# An antibody against a helical face of a phasin

The target, a bacterial phasin family protein: MLQRNMEPVILHRNKIPNLPSSKEITMVVDLFSKALETPKTLPQPLVKANKLFVENMEKLLVLQMNSLKSYLDIGLNQMRAAAEITDLQSLQDFYKRQAEIAQTVQQKLMSDAKVMSEMATRFKTEMDGLTKATLEDVLPKAA

The starting antibody Fv: VH: EVKLVESGPELKKPGETVKISCKASGFTFTDYLINWVKQAPGKGLKWMGWIKTDTGKLTYADDFKGRFAFSLETSASTAYLQINNLKNEDTATYFCARQRPFAEYFDYWGQGTTLTVSS VL: DIVMTQAPATLSVTPGDRVSLSCRASQSLYYGPYWYQQKSHESPRLLLKYNILRLSGIPSRFSGSGSGSDFTLTINSVEPEDVGMYYCQNDDDGRATFGGGTKLEIK

Predicted complex (target, then binder):
């Protein structure tokens, strides 16, 4: 499981994500079932991990929606500007504007990549910290 | 039911000390951060800092370094705000607020403690 | 530090109006702000997280929009119970910052 990332569908950063096999799904279900053999409430480490995962998934989805909206707005505005080309002067003005748009898009792409990298690093750090804290609670205390 | 219940209103004179309590119920106290927020009369919300209930690690906002101290009584699921050497500008309502350790927002708030400092 | 600027300071409306409350950040935000409502003599209540995600129990007339540094809380049809202060909040490396607030009142 840990060697097979369930990475987001983000075309610019990763290959096409691998779906878990039925064997991997069964192993995850067995671990979850074993953790739930105790009373009707979920074990605290699973509750904490689920809250962390859901919160990070909400953050990721909002970030991706904001980025998509931004790129769509740029594209639509350029389509409208292209519709205003009627002569050589307006054609020249359109192409001059394209250089500025290209710089803006490049800067946004670099910024988005940095944000995605920082989010991935933060998520890993949060998950590692939760795993460490869980092991300390389960392991016998050193005297 | 998640609740944060703060101590009652306080009337103090300059130079005195006050200790405001925030008692939590309905959730595992040590799984969250407790934030303190000041609201002067007729003014907006001003974040004072947080304390981690599991470790006691804390952070103060820059304007609240010095006379302000956060503390915990974990056995009573209670967070404390102590303000030393009270000044007239400390007159405000003080809120405690719960923060999940993986989030940046405050989902449950205490009812607020009104502090009046007057000569 | 990231400064959160809210406008207008006061907004007087008639019930049923569609109103928009502005929150501008001094830098672009990755996820957008959190929105709170504070009715008179009450504590704040969280309405929206990440600008657009409404909490359970919050009426659907509340919605968030915007991205980057400019964000808007919209109340599609104001009701009398919506009177109060509205704050946006951001978190910068574990440090919270509130906007100055917008007072919503009924004419």
């Amino acid at each position: 499981m840990l060697q097979r990332n369930m990475e987001p569908v983000i075309l610019h950063r990763n290959k096409i994500p691998n779906l878990p096999s039925s064997k991997e799904i069964t192993m995850v279900v067995d671990l979850f079932s074993k953790a739930l053999e105790t009373p009707k409430t979920l074990p605290q480490p699973l509750v904490k991990a689920n809250k962390l995962f859901v919160e990070n998934m909400e953050k990721l989805l909002v970030l991706q929606m904001n980025s998509l909206k931004s790129y769509l707005d740029i594209g639509l505005n350029q389509m409208r500007a292209a519709a205003e080309i009627t002569d050589l002067q307006s054609l020249q003005d359109f192409y001059k504007r394209q250089a500025e748009i290209a710089q803006t898009v490049q800067q946004k792409l670099m910024s988005d990549a940095k944000v995605m990298s920082e989010m991935a690093t933060r998520f890993k750090t949060e998950m590692d910290g939760l795993t460490k804290a869980t092991l300390e609670d389960v392991l016998p205390k050193a005297a | 039911e998640v609740k944060l219940v703060e101590s009652g209103p306080e009337l103090k004179k300059p130079g005195e000390t006050v200790k405001i309590s925030c008692k939590a119920s309905g959730f595992t106290f040590t799984d969250y951060l407790i934030n303190w927020v000041k609201q002067a009369p007729g003014k907006g919300l001003k974040w004072m800092g947080w304390i981690k209930t599991d470790t006691g690690k804390l952070t103060y906002a820059d304007d609240f370094k010095g006379r302000f101290a956060f503390s915990l009584e974990t056995s009573a699921s209670t967070a404390y705000l102590q303000i030393n050497n009270l000044k007239n500008e400390d007159t405000a309502t003080y809120f405690c607020a719960r923060q999940r350790p993986f989030a940046e927002y405050f989902d449950y708030w205490g009812q607020g403690t009104t502090l009046t400092v007057s000569s | 530090d990231i400064v959160m600027t809210q406008a207008p300071a006061t907004l007087s409306v008639t019930p049923g109006d569609r109103v928009s409350l502005s929150c501008r950040a001094s830098q672009s935000l990755y996820y957008g702000p959190y929105w709170y409502q504070q009715k008179s003599h009450e504590s704040p209540r969280l309405l929206l997280k990440y600008n657009i995600l409404r909490l359970s129990g919050i009426p659907s007339r509340f919605s968030g929009s915007g991205s980057g540094s400019d964000f808007t809380l919209t109340i599609n049809s104001v009701e009398p119970e919506d009177v109060g202060m509205y704050y946006c909040q951001n978190d910068d490396d574990g440090r919270a910052t509130f906007g100055g607030g917008t007072k919503l009142e009924i004419k």

The site lay on target helices, where charged residues such as Glu55, Glu58, Lys59 and Arg122 mixed with hydrophobic Leu52, Val62, Val115 and Met119. All structures and binding effects here were computed, not measured in a laboratory.

Numbering runs sequentially along each chain, without an antibody scheme. Binder residues are labelled heavy or light, and unlabelled residues belong to the target. Each trial was built on, and compared with, the best design so far.

## Heavy CDR3 and the light-chain loops

In the first trial, heavy F102M + light I52V was predicted to be neutral. The pose shifted, and the flexible methionine added Asn56, Arg122, Phe123 and Glu126 to the phenylalanine's packing on Leu52. The shorter valine only grazed Val62 and Met65, so gains and losses may have cancelled.

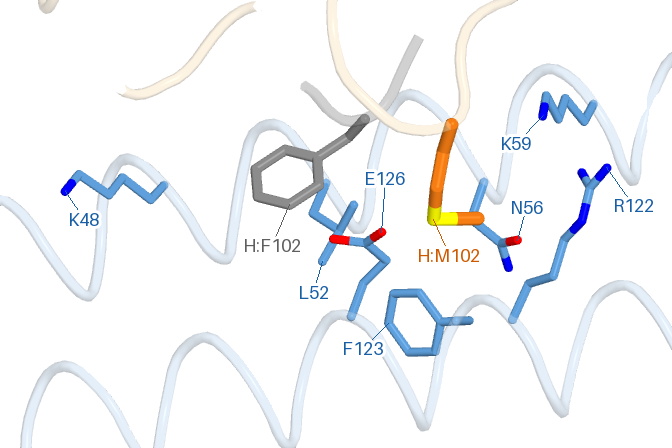
Heavy F102M near Leu52, Asn56 and Phe123, with the old side chain gray, the new one orange and target residues blue. These views use one predicted model apiece and draw its polar contacts as dashes; a bond that most other predictions lack is treated as absent in the text.

Heavy R100K + light Y50F ranked worse and gave no reliable pose. Heavy Arg100 had formed a salt bridge with Glu55, and light Tyr50 had hydrogen-bonded to it. Lysine's shorter reach or the missing hydroxyl could have been responsible.

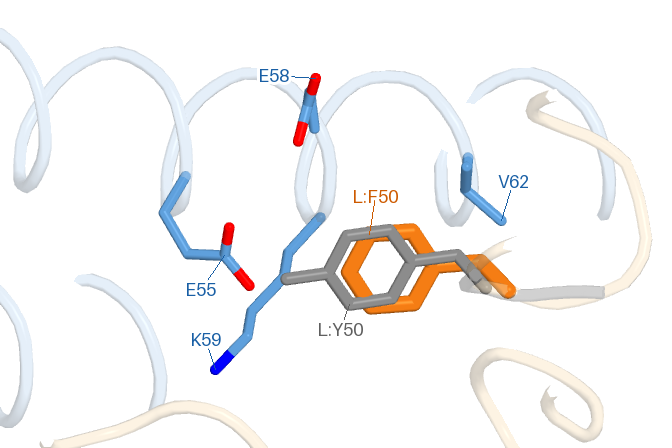
Light Y50F beside Glu55, Lys59 and Val62.

Heavy A103L + light Y31F ranked better and became the best design so far. Leucine kept alanine's packing on Glu55, while phenylalanine added Leu63 and Val115 to the tyrosine's contacts with Lys59 and Met119. The pose shifted, and Glu55 lost its bonds to heavy Tyr105 and light Lys49. A ring without a hydroxyl plausibly suited this greasy patch, though neither mutation was tested alone.

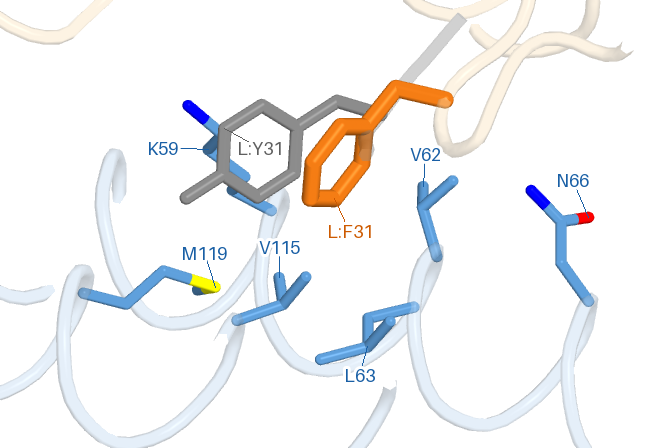
Light Y31F among Lys59, Leu63, Val115 and Met119.

## Around Lys59 and Val62

Light Y50I scored far below the best design so far, with no dependable pose. The tyrosine had rested against Lys59 and Val62, and branched isoleucine probably could not replace its broad, flat surface.

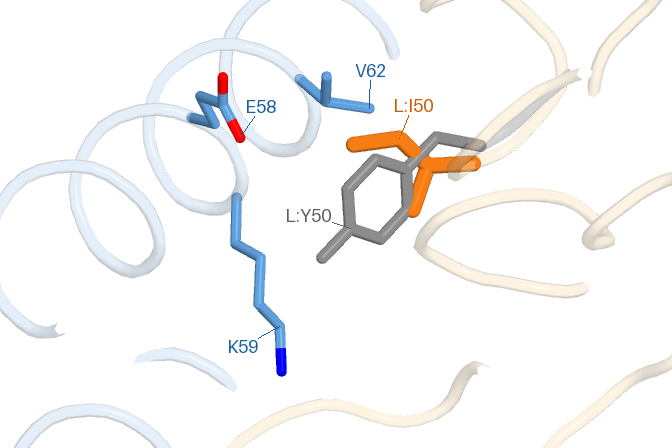
Light Y50I next to Glu58, Lys59 and Val62.

Light F31W + light Y50R was predicted to be strongly deleterious, and the complex could not be modelled with confidence. Both original rings had packed on Lys59. Tryptophan may have been too bulky, or arginine's positive charge unwelcome beside the lysine.

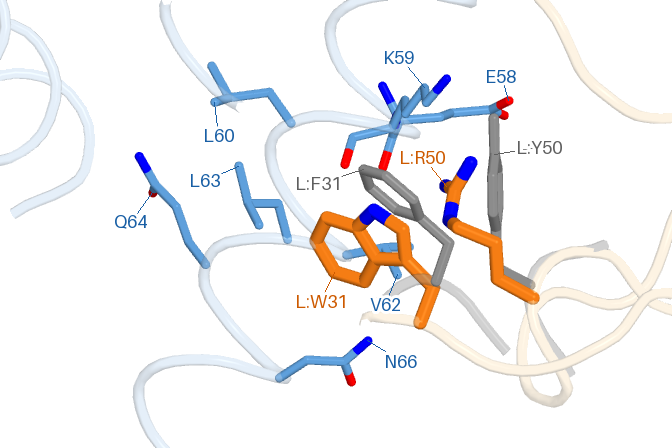
Light F31W + light Y50R, laid onto the earlier design's pose, near Lys59, Val62 and Leu63.

Heavy E104D + light F31Y ranked far worse, again without a trustworthy pose. One mutation shortened the acid that had paired with Lys59, and the other returned a hydroxyl to the hydrophobic patch. Their effects could not be separated.

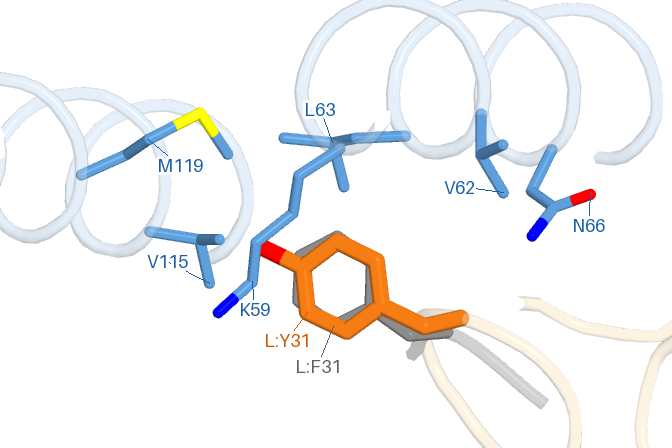
Light F31Y facing Leu63, Val115 and Met119.

Heavy E104T + light K49S scored far below the best design so far, and its placement was uncertain. It removed the charges behind two salt bridges, heavy Glu104 to Lys59 and framework light Lys49 to Glu58. Small neutral side chains probably could not compensate.

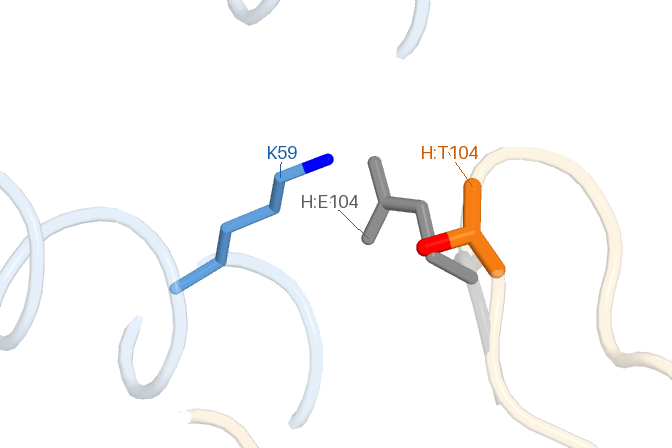
Heavy E104T, laid onto the earlier design's pose, with Lys59.

## The tip of heavy CDR3

Heavy F102S was predicted to be beneficial and was carried forward. The phenylalanine had leaned on Arg122 and Glu126. Serine kept the backbone hydrogen bond to Lys59 and added hydrogen bonds to Asn56 and Glu126. Its neighbours gained too: heavy Arg100 packed on Leu52 and Glu126, and the heavy Pro101 backbone bonded to Arg122. A small polar residue apparently let the loop settle closer.

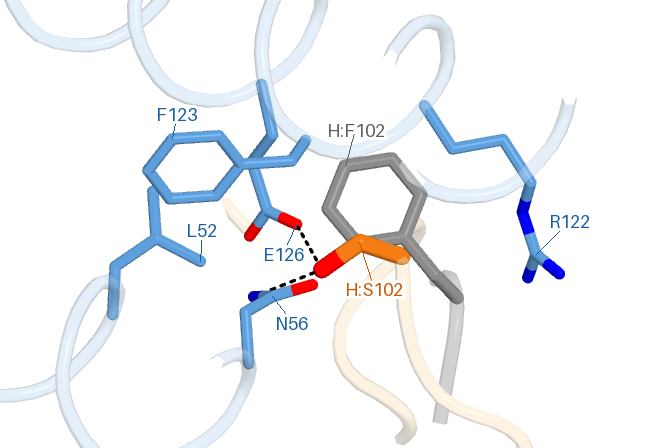
Heavy F102S between Asn56, Arg122 and Glu126.

Heavy S102R ranked worse. Arginine formed a salt bridge with Glu126 but gave up serine's bond to Asn56, while heavy Arg100 and heavy Pro101 lost packing. The new charge pair seemed not to repay the disturbance to the loop.

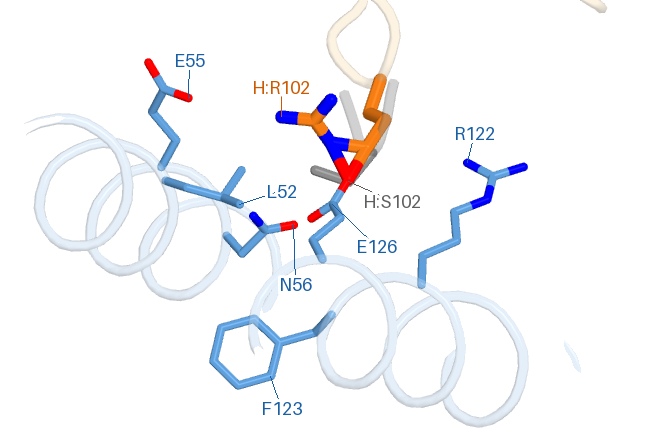
Heavy S102R near Asn56, Arg122 and Glu126.

Heavy R100W + heavy E104Q scored below the best design so far. The arginine had formed salt bridges with Glu55 and Glu126, whereas tryptophan merely brushed Leu52 and Glu126. Glutamine traded salt bridges to Lys59 and Arg122 for a hydrogen bond to Lys59. Losing these charge pairs likely outweighed contacts regained elsewhere on Glu55.

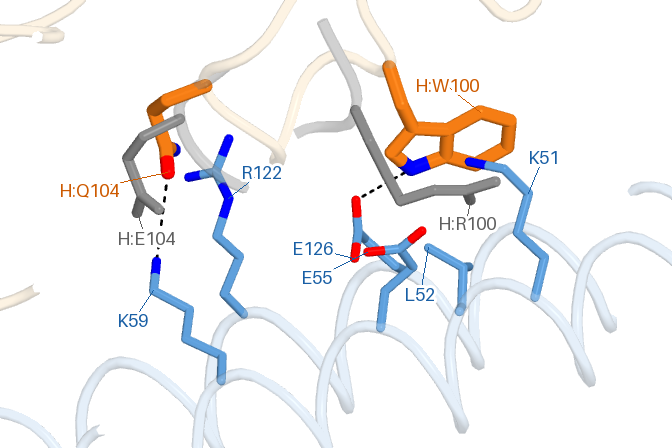
Heavy R100W + heavy E104Q with Glu55, Lys59, Arg122 and Glu126.

Heavy S102W + light F31E ranked far worse. Tryptophan packed on Arg122 and Glu126 but lost serine's hydrogen bonds to Asn56 and Glu126. Glutamate gained a salt bridge with Lys59 while giving up Val115 and Met119. Each side chain appeared mismatched, one bulky in a polar spot and the other charged in a greasy one.

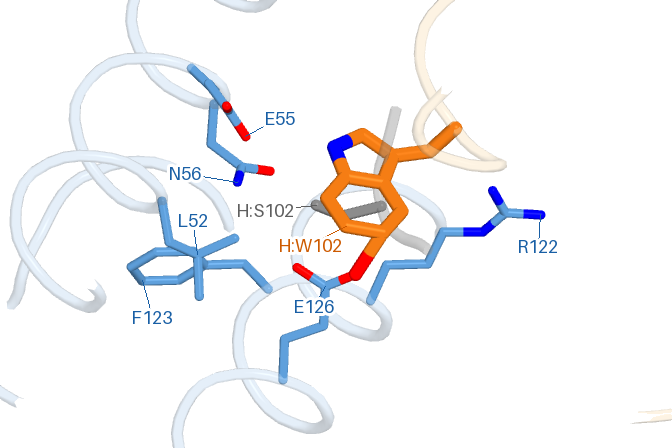
Heavy S102W beside Asn56, Arg122 and Glu126.

## Light CDR1 and the flanks of heavy CDR3

Heavy P101E + light Y30I was predicted to be deleterious. Glutamate swapped proline's backbone bond to Arg122 for one to Glu126, bringing like charges together. Isoleucine kept only a backbone bond to Asn66, losing the tyrosine's contacts with Leu63, Ser111, Asp112 and Val115. The salt bridge from heavy Asp31 to Lys48 also disappeared.

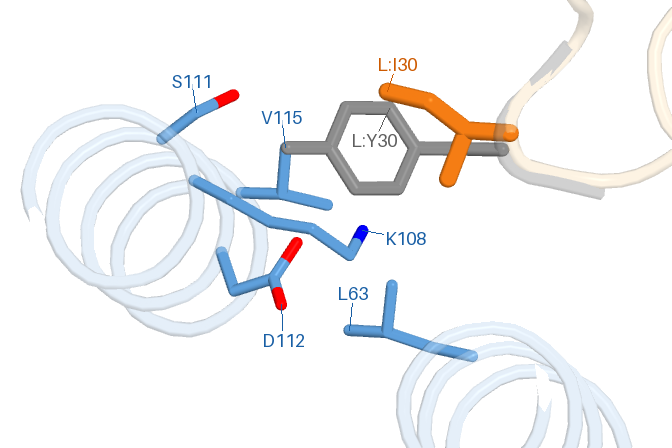
Light Y30I near Leu63, Ser111, Asp112 and Val115.

Heavy E104D + light Y30N scored above the best design so far and replaced it. Aspartate preserved the salt bridges to Lys59 and Arg122. Asparagine retained Leu63 and the Asn66 backbone bond but shed the tyrosine's other contacts, so the contacts did not explain the gain. Heavy E104D had earlier fared badly with light F31Y, suggesting that its partner mutation or the surrounding loop mattered.

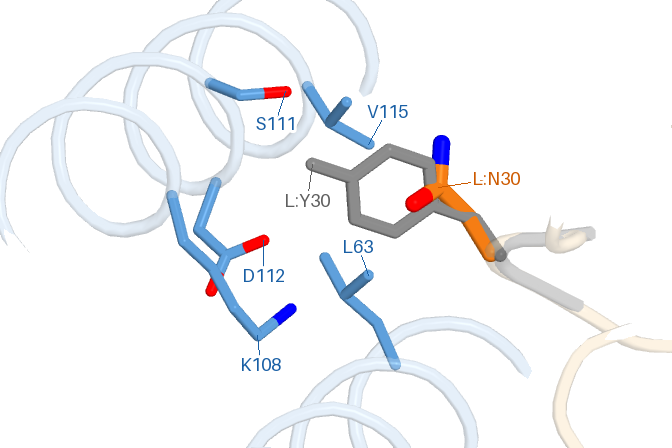
Light Y30N with Leu63, Asp112 and Val115.

Heavy R100E + heavy L103A ranked far worse. Reversing the charge removed the salt bridges to Glu55 and Glu126 and probably introduced repulsion. Leucine had packed on Glu55 and Lys59, with a backbone bond to Arg122, but alanine made only glancing contact.

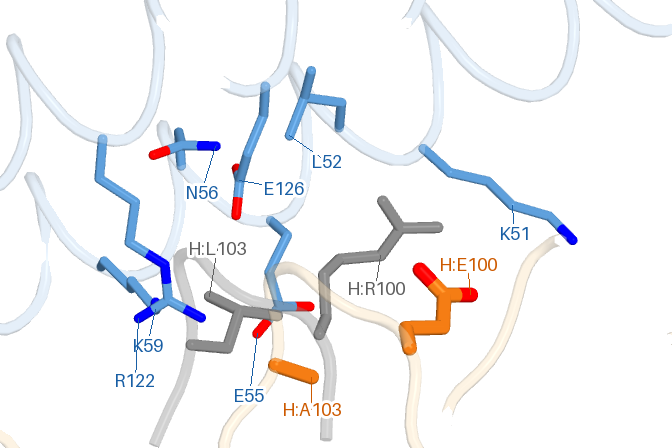
Heavy R100E + heavy L103A near Glu55, Lys59, Arg122 and Glu126.

Heavy P101K was predicted to be neutral and was not kept. Like proline, lysine bonded to Arg122 through its backbone and packed on Glu126, and its charge yielded no salt bridge.

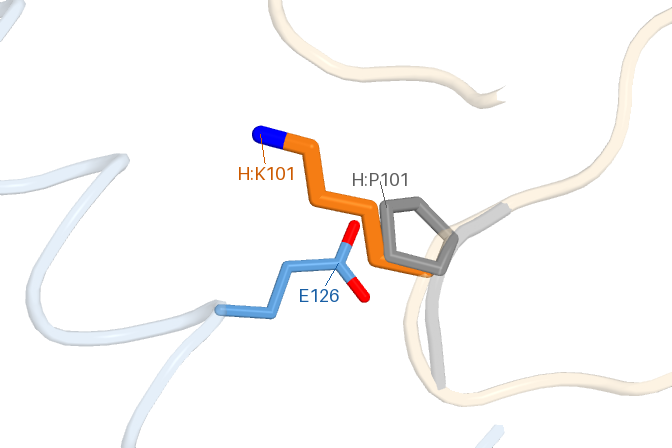
Heavy P101K beside Glu126.

Heavy P101F ranked about level and was also set aside. The ring added packing on Arg122 and Thr125, but the salt bridges from heavy Arg100 to Glu55 and heavy Asp104 to Arg122 were lost, perhaps offsetting it.

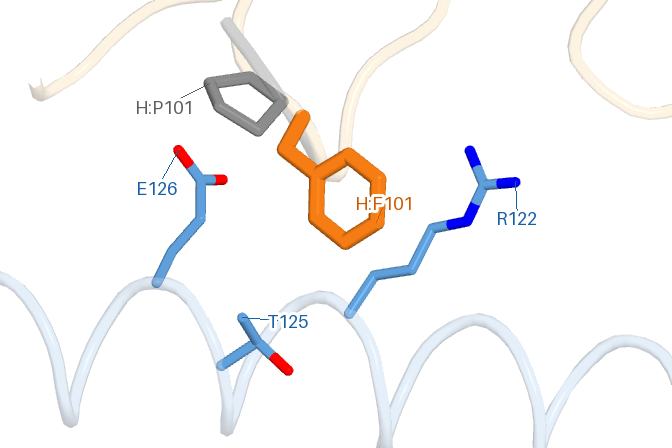
Heavy P101F against Arg122, Thr125 and Glu126.

## The whole interface

The best design overall carried heavy F102S + heavy A103L + heavy E104D + light Y30N + light Y31F. It ranked far better than the start, with a moderately confident predicted interface.

Its sequence: VH: EVKLVESGPELKKPGETVKISCKASGFTFTDYLINWVKQAPGKGLKWMGWIKTDTGKLTYADDFKGRFAFSLETSASTAYLQINNLKNEDTATYFCARQRPSLDYFDYWGQGTTLTVSS VL: DIVMTQAPATLSVTPGDRVSLSCRASQSLNFGPYWYQQKSHESPRLLLKYNILRLSGIPSRFSGSGSGSDFTLTINSVEPEDVGMYYCQNDDDGRATFGGGTKLEIK

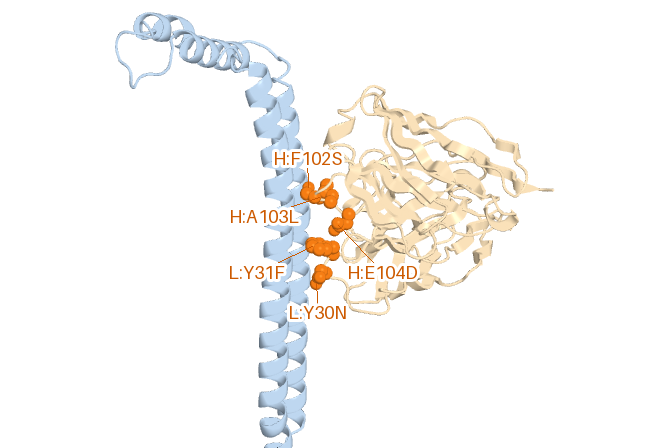
The final complex, with the target pale blue, the binder pale orange and side chains that differ from the start as orange spheres.

The predictions favored a heavy CDR3 that complemented the target's charges: arginine at heavy 100 for Glu55 and Glu126, and an acid at heavy 104 for Lys59 and Arg122. Between them, they preferred a small hydrogen-bonding serine at heavy 102, the only gain traced to a single mutation. Leucine at heavy 103 packed on Glu55 and Lys59, while heavy 101 tolerated lysine or phenylalanine.

On the light chain, they favored phenylalanine at 31 against Leu63, Val115 and Met119, and tyrosine at 50 over Lys59 and Val62. Light Lys49 paired with Glu58, and asparagine sufficed at light 30.

The clearest things to avoid were isoleucine at light 50 and arginine at heavy 102. On the weaker evidence of paired mutations, the predictions also disfavored removing the heavy loop's charges, or placing a charged or larger side chain at light 31.